Engineer: An arginine sits on a helix beside a pair of alanines in our target, a DUF2267 domain-containing protein from unclassified Nitrospirota. The binder is a nanobody, and each chain is numbered sequentially.

Target: MKYDDFAQFVKERTRFRSDEDANRAISSVIELLGQRISSSQAVDIAAALPPEVRPYLMQRVQTPEAEPFALEKFLSAVGERTGVDRAAAGEQARAVLSVVGEWLPREELRDTLAQLPNEMRGFFEWMKKAA

Starting nanobody: QVQLVESGGGLVQAGGSLRLSCAASGYTDSIPYAGWYRQAPGKERELVAGIFIEEGIIYYADSVKGRFTISRDNAKNTVYLQMNSLKPEDTAVYYCAAKGGIGPSVKYWGQGTQVTVSS

Backbone model:
């Protein structure tokens, strides 16, 4: 599947003013995700995603220990990068992460989710159940 | 069937260099990712260096940055790990891995090559 399909699925989950704003939300959320997961998790996820988003996921994966996931800090960082308030940042993050979680085959999704921190795992599962 | 064969391991004194090779065969689709992993006795396997082949995106573990270099042959069938300024802490079995296709597909592993760095 191509990046344009990925981006279209994200746009179906929340509204953006433009394709450029949708692309910025995608790159911002994926880059921030990469800062919160191990390098091995980042590689496995990046290999499953469209090639256009791989640089964002891998750009910030540098530490041997992942920082504790703080959802509030994550969403604040999304809002700063995309220029929206906290509520809109939450909707953008949910849209992008929902598509990431559904992009993977179901059997592979289970294995991928087991590798993520509990906060991220709950975030994906919550969004999947809400669909 | 994808097959990965590592070579180039051995015994070397601290401060020395080794070059590992990983030859890939038997694949029918593009392989988006290849990487070097290592496992020391009593420790878990860890990612040392990785490359996303088409994009040229490279990752290094902090413990090897500036000392190790991952590269790919222009022929696209071999991935290398140049290891310089080796330390006893680098002693491990080094494994090549590749991940094929789009999506979370099976990783292919080589059999491993021993690197031993004496003080």
């Amino acid at each position: 599947m191509k990046y344009d399909d990925f981006a279209q699925f994200v746009k179906e989950r929340t509204r953006f003013r433009s394709d450029e704003d949708a692309n910025r939300a995608i790159s911002s959320v994926i880059e921030l995700l990469g800062q919160r997961i191990s390098s091995s998790q980042a590689v496995d996820i990046a290999a499953a995603l469209p090639p256009e988003v791989r640089p964002y996921l891998m750009q910030r994966v540098q530490t041997p220990e992942a920082e504790p996931f703080a959802l509030e800090k994550f969403l604040s960082a999304v809002g700063e990068r995309t220029g929206v308030d906290r509520a809109a940042a939450g909707e953008q993050a949910r849209a992008v992460l929902s598509v990431v979680g559904e992009w993977l085959p179901r059997e592979e999704l289970r294995d991928t989710l087991a590798q993520l921190p509990n906060e991220m795992r709950g975030f994906f599962e919550w969004m999947k159940k809400a669909a | 069937q994808v097959q990965l064969v590592e070579s180039g391991g051995g015994l070397v004194q601290a401060g020395g260099s080794l070059r590992l090779s990983c030859a890939a065969s038997g694949y029918t689709d593009s392989i988006p990712y290849a990487g070097w992993y290592r496992q020391a006795p009593g420790k878990e396997r860890e990612l040392v260096a990785g490359i996303f082949i088409e994009e040229g995106i490279i990752y290094y573990a902090d413990s090897v940055k500036g000392r190790f270099t991952i590269s790919r042959d222009n022929a696209k069938n071999t991935v290398y790990l140049q290891m310089n300024s080796l330390k006893p802490e680098d002693t491990a079995v080094y494994y090549c891995a590749a991940k094929g296709g789009i999506g979370p597909s099976v990783k292919y592993w080589g059999q491993g090559t021993q690197v031993t760095v004496s003080s």

Analyst: That arginine is target R54, and the alanines are A46 and A47. All structures here, and all verdicts on binding, are computed rather than measured.

Engineer: If the binder carried F52Y+G103K, would it lose grip on the target?

Analyst: Yes, its predicted grip loosens. Binder F52, in CDR2, rests against target V43, A46, A47, R54 and M58, while G103, in CDR3, has no lasting contact. The variant cannot be placed reliably, and this round cannot separate the two changes.

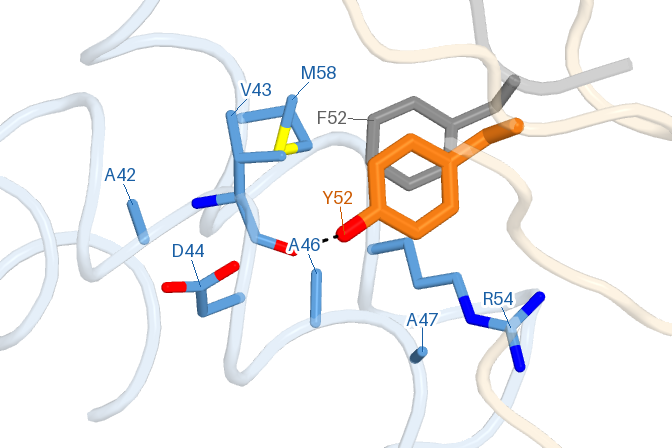
F52Y beside target V43, A46, A47, R54 and M58, with the old side chain gray, the new one orange and target residues blue. Only one of the repeated predictions is pictured each time, with dashes for its possible hydrogen bonds; the text counts only contacts that most of the models share.

Engineer: What consequence does Y59R+K99S have for binding?

Analyst: Binding is predicted to weaken. In CDR2, Y59 hydrogen-bonds to target S39 and lies against S39 and V61. In CDR3, K99 touches target A47. The pair removes a ring and shortens a side chain, but with no dependable pose, the cause stays open.

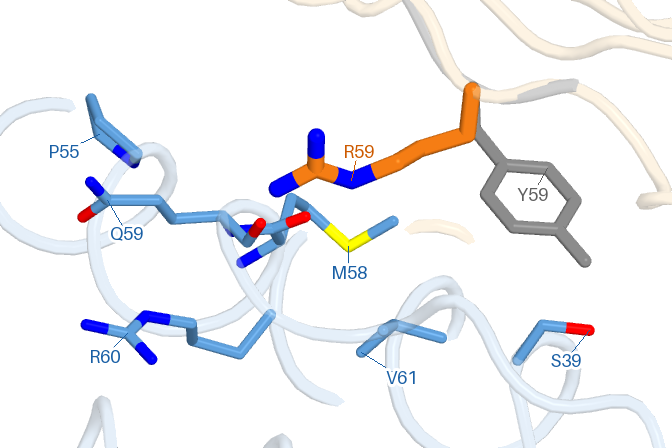
Y59R overlaid on the earlier pose, near target S39, M58 and V61.

Engineer: What is the expected affinity change for F52Q?

Analyst: A decrease is expected, and the binding position becomes uncertain. Polar, flexible glutamine is probably a poor substitute for a flat ring on the largely nonpolar patch around target V43, A46, A47 and M58.

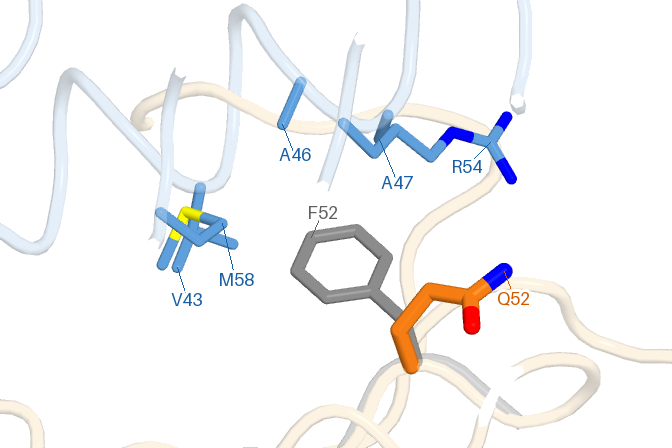
F52Q overlaid on the earlier pose, among target V43, A46, A47, R54 and M58.

Engineer: Would the binder bind better or worse after E55D+Y59R?

Analyst: Worse, the prediction says, again without a trustworthy pose. Binder E55, in CDR2, touches target P51 and forms a salt bridge with R54. Aspartate keeps the charge with less reach, but Y59R appears in both this losing pair and the earlier one, so E55D may be harmless.

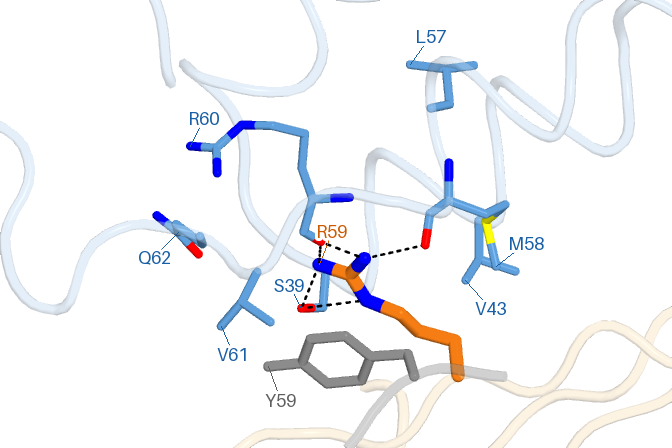
Y59R near target S39, V43, M58 and V61.

Engineer: Would Y59N alone cost it grip?

Analyst: Yes, the modelled grip loosens, and no clear pose emerges. Asparagine can hydrogen-bond, but is probably too small to cover target S39 and V61 as tyrosine does.

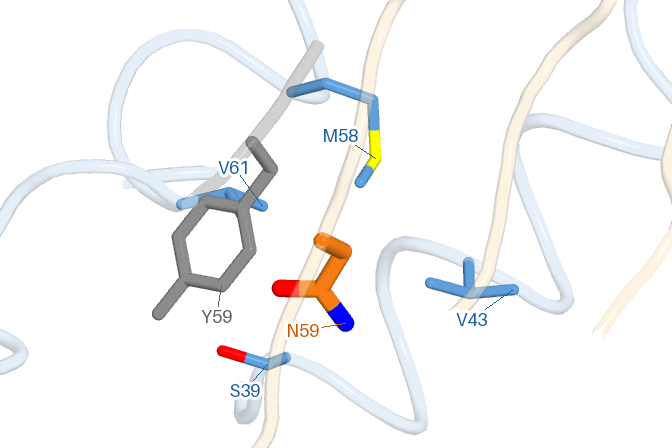
Y59N near target S39, V43, M58 and V61.

Engineer: What does Y59F do to binding?

Analyst: Predicted binding is about unchanged. Phenylalanine gives up the hydrogen bond to target S39, yet still lies against S39 and V61 and also touches M58. The ring seems to matter more than the hydroxyl. The starting design remains the running best.

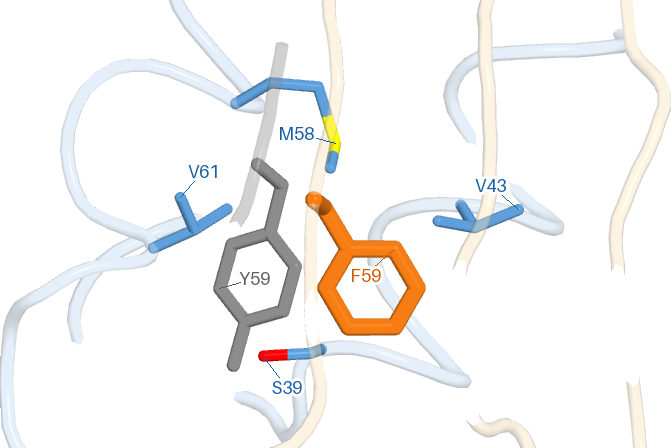
Y59F beside target S39, V43, M58 and V61.

Engineer: What affinity change should we expect from G103K by itself?

Analyst: A predicted increase, making this the running best. Neither glycine nor lysine holds a steady contact with the target here, so the contacts don't explain it. It does cast suspicion on F52Y in the first round.

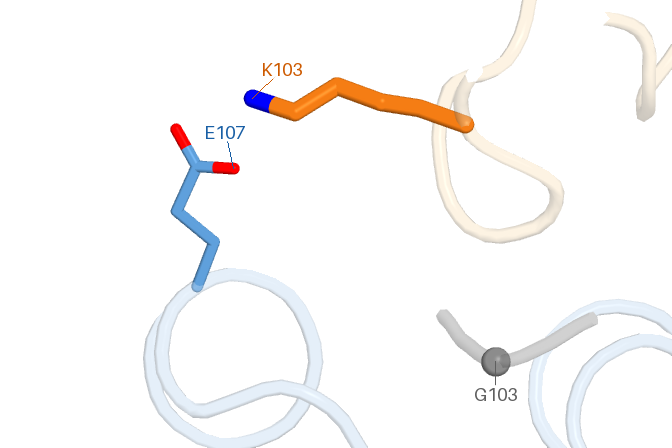
G103K near target E107, with the old binder overlaid on the new pose.

Engineer: Would it bind better or worse with P32V+P104Y added?

Analyst: Better, by prediction, and both carry forward. Neither proline had a lasting contact. Now V32, in CDR1, grazes target A47 and R54, and Y104, in CDR3, rests on A47. Covering that small nonpolar side chain may help, as may freeing the backbone from proline, but neither change can be credited separately.

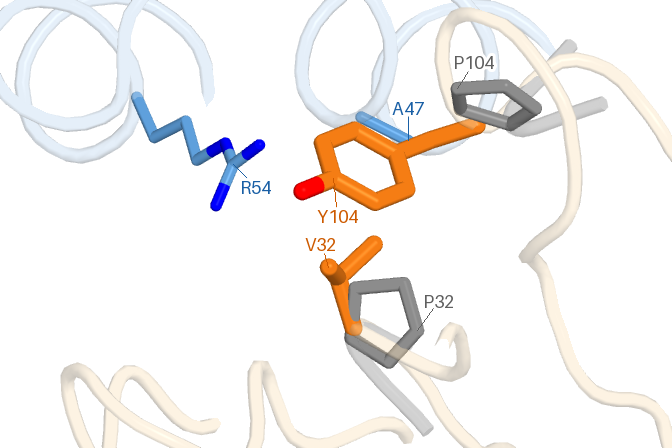
P32V+P104Y with target A47 and R54.

Engineer: Would a F52Y+Y59I variant lose grip?

Analyst: Yes, it is predicted to hold less tightly. Binder Y52 gains hydrogen bonds to the backbone of target V43 and A47, but stops packing against V43 and M58. Binder I59 only brushes V43 and M58, losing the tyrosine's hold on S39. The new hydrogen bonds apparently don't repay the packing lost across both positions.

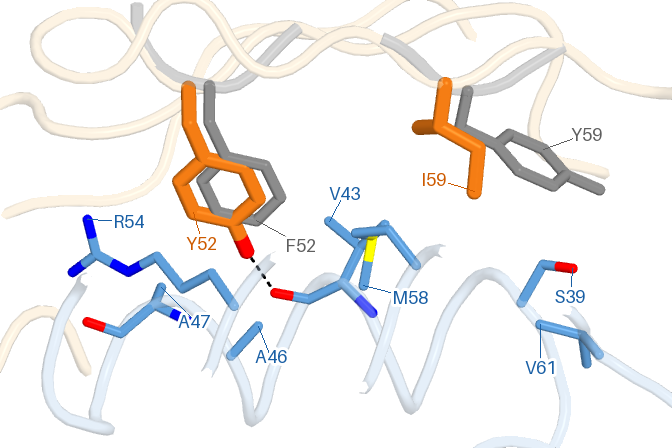
F52Y+Y59I among target S39, V43, A46, A47, R54, M58 and V61.

Engineer: What consequence does E55I have?

Analyst: Little or none for computed binding, so the running best keeps E55. Isoleucine still touches target P51 but cannot form the salt bridge with R54. That charge pair looks dispensable, perhaps because water competes for it.

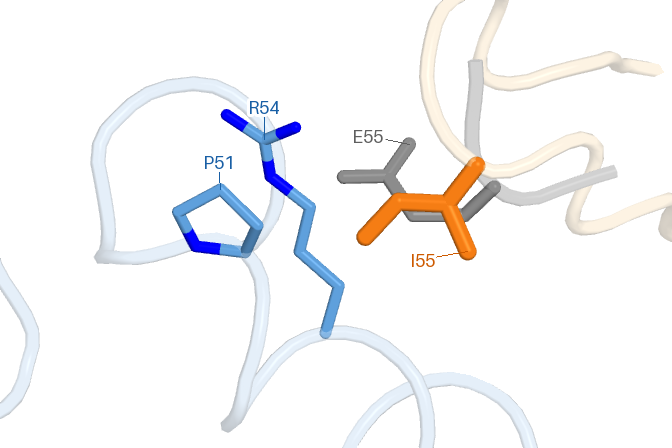
E55I beside target P51 and R54.

Engineer: What is the expected affinity change for Y33W?

Analyst: An increase is expected, and it joins the running best. Both rings at this CDR1 position lie on target V43. The new contact is elsewhere: binder framework residue Y37 now touches and hydrogen-bonds to target S40. The larger ring may settle the nanobody in a way that brings them together.

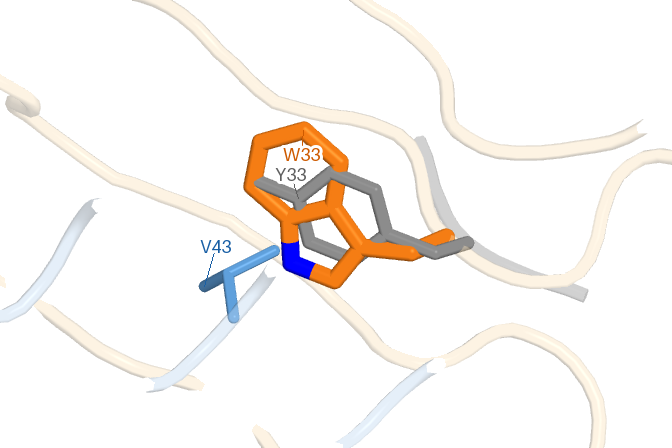
Y33W against target V43.

Engineer: Better or worse after G100T+I102G?

Analyst: Better in the model, and both are kept. Neither CDR3 position had a steady contact before. Now T100 skims target A47, G102 makes a backbone-to-backbone hydrogen bond with A47, and binder K103 leans on target W103. The loop seems to fit more closely, though either change could be responsible.

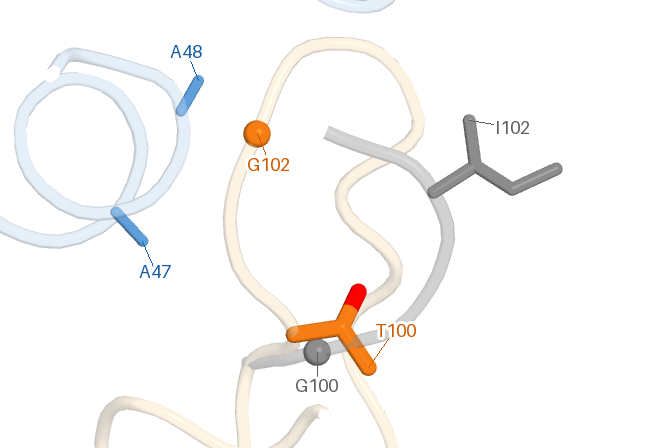
G100T+I102G near target A47 and A48, with the old binder overlaid on the new pose.

Engineer: Would F52I loosen the grip?

Analyst: Yes, the predicted loss is large, with no reliable pose left. Isoleucine is hydrophobic too, so greasiness alone seems insufficient. Its branched shape probably cannot span the patch from target V43 to M58 as the flat ring does.

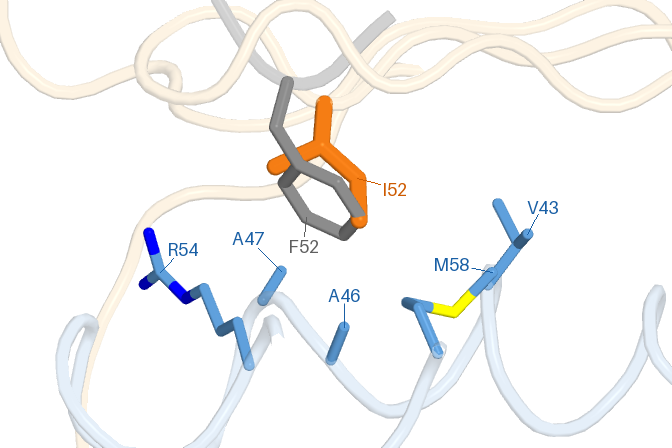
F52I among target V43, A46, A47, R54 and M58.

Engineer: What does G101N+K107T mean for binding?

Analyst: Weaker binding is predicted. In CDR3, N101 hydrogen-bonds to target R54, which glycine only grazed, but T107 loses the lysine's salt bridge to target D44. Binder K99 takes up D44 and touches V43, abandoning its salt bridge with target E108, and binder Y37 leaves S40. The losses appear to outweigh the gains, though the changes aren't tested apart.

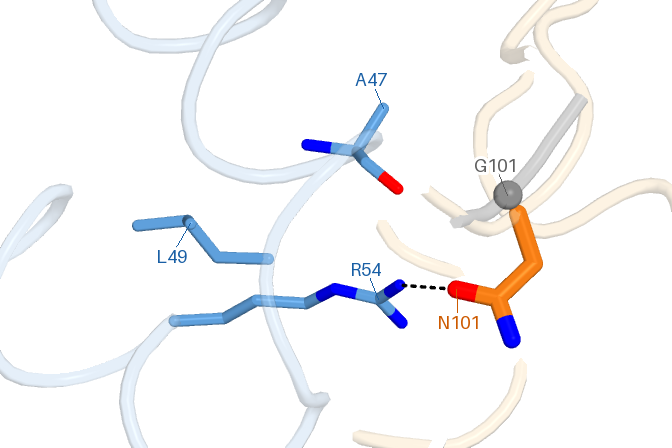
G101N near target A47, L49 and R54.

Engineer: And the expected affinity change for W33Y+G102Y?

Analyst: A predicted decrease. Binder Y102 keeps the backbone bond to target A47 and adds contacts with M1 and P51, so that bond doesn't require glycine. Binder Y33 still lies on V43, but Y37 loses target S40. That mirrors the Y33W round and points toward the reversal, without clearing G102Y.

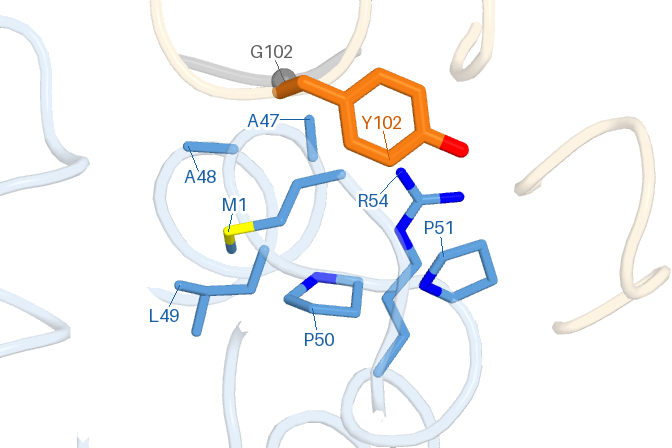
G102Y near target M1, A47, P51 and R54.

Engineer: Which design comes out best overall?

Analyst: The one carrying P32V+Y33W+G100T+I102G+G103K+P104Y. Its predicted binding is far better than the start's, and its interface is modelled with confidence.

Final nanobody: QVQLVESGGGLVQAGGSLRLSCAASGYTDSIVWAGWYRQAPGKERELVAGIFIEEGIIYYADSVKGRFTISRDNAKNTVYLQMNSLKPEDTAVYYCAAKTGGKYSVKYWGQGTQVTVSS

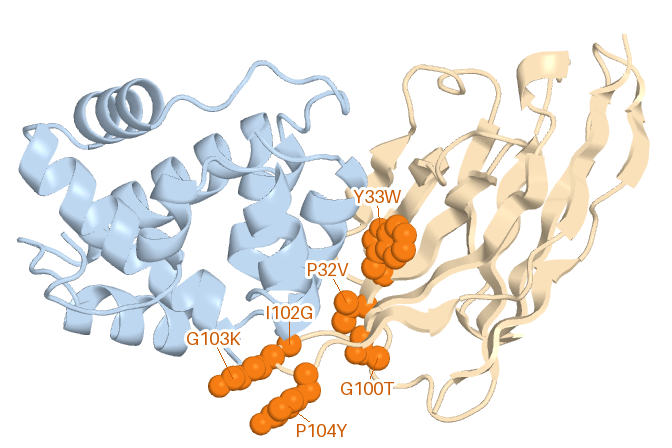
The final complex, target pale blue and binder pale orange, with side chains that differ from the start as orange spheres.

Engineer: So what does this target want from a binder?

Analyst: The predictions favor flat rings on its helical face. Phenylalanine at binder position 52 covers target V43, A46, A47, R54 and M58. Position 59 takes tyrosine or phenylalanine over target S39 and V61. Tryptophan at 33 sits on V43, with binder Y37 reaching target S40.

They also favor a close-fitting CDR3, with its backbone bonded to target A47 and binder K103 against target W103. Binder K99 and K107 pair with target E108 and D44, although neither is tested alone. Position 55 is more forgiving, accepting isoleucine in place of its charge.

The predictions argue against glutamine or isoleucine at 52 and asparagine at 59. Tyrosine at 52 and arginine or isoleucine at 59 are suspect too, though seen only in pairs. Avoid giving up established packing or salt bridges for a new hydrogen bond, since the variants that do so have weaker predicted binding.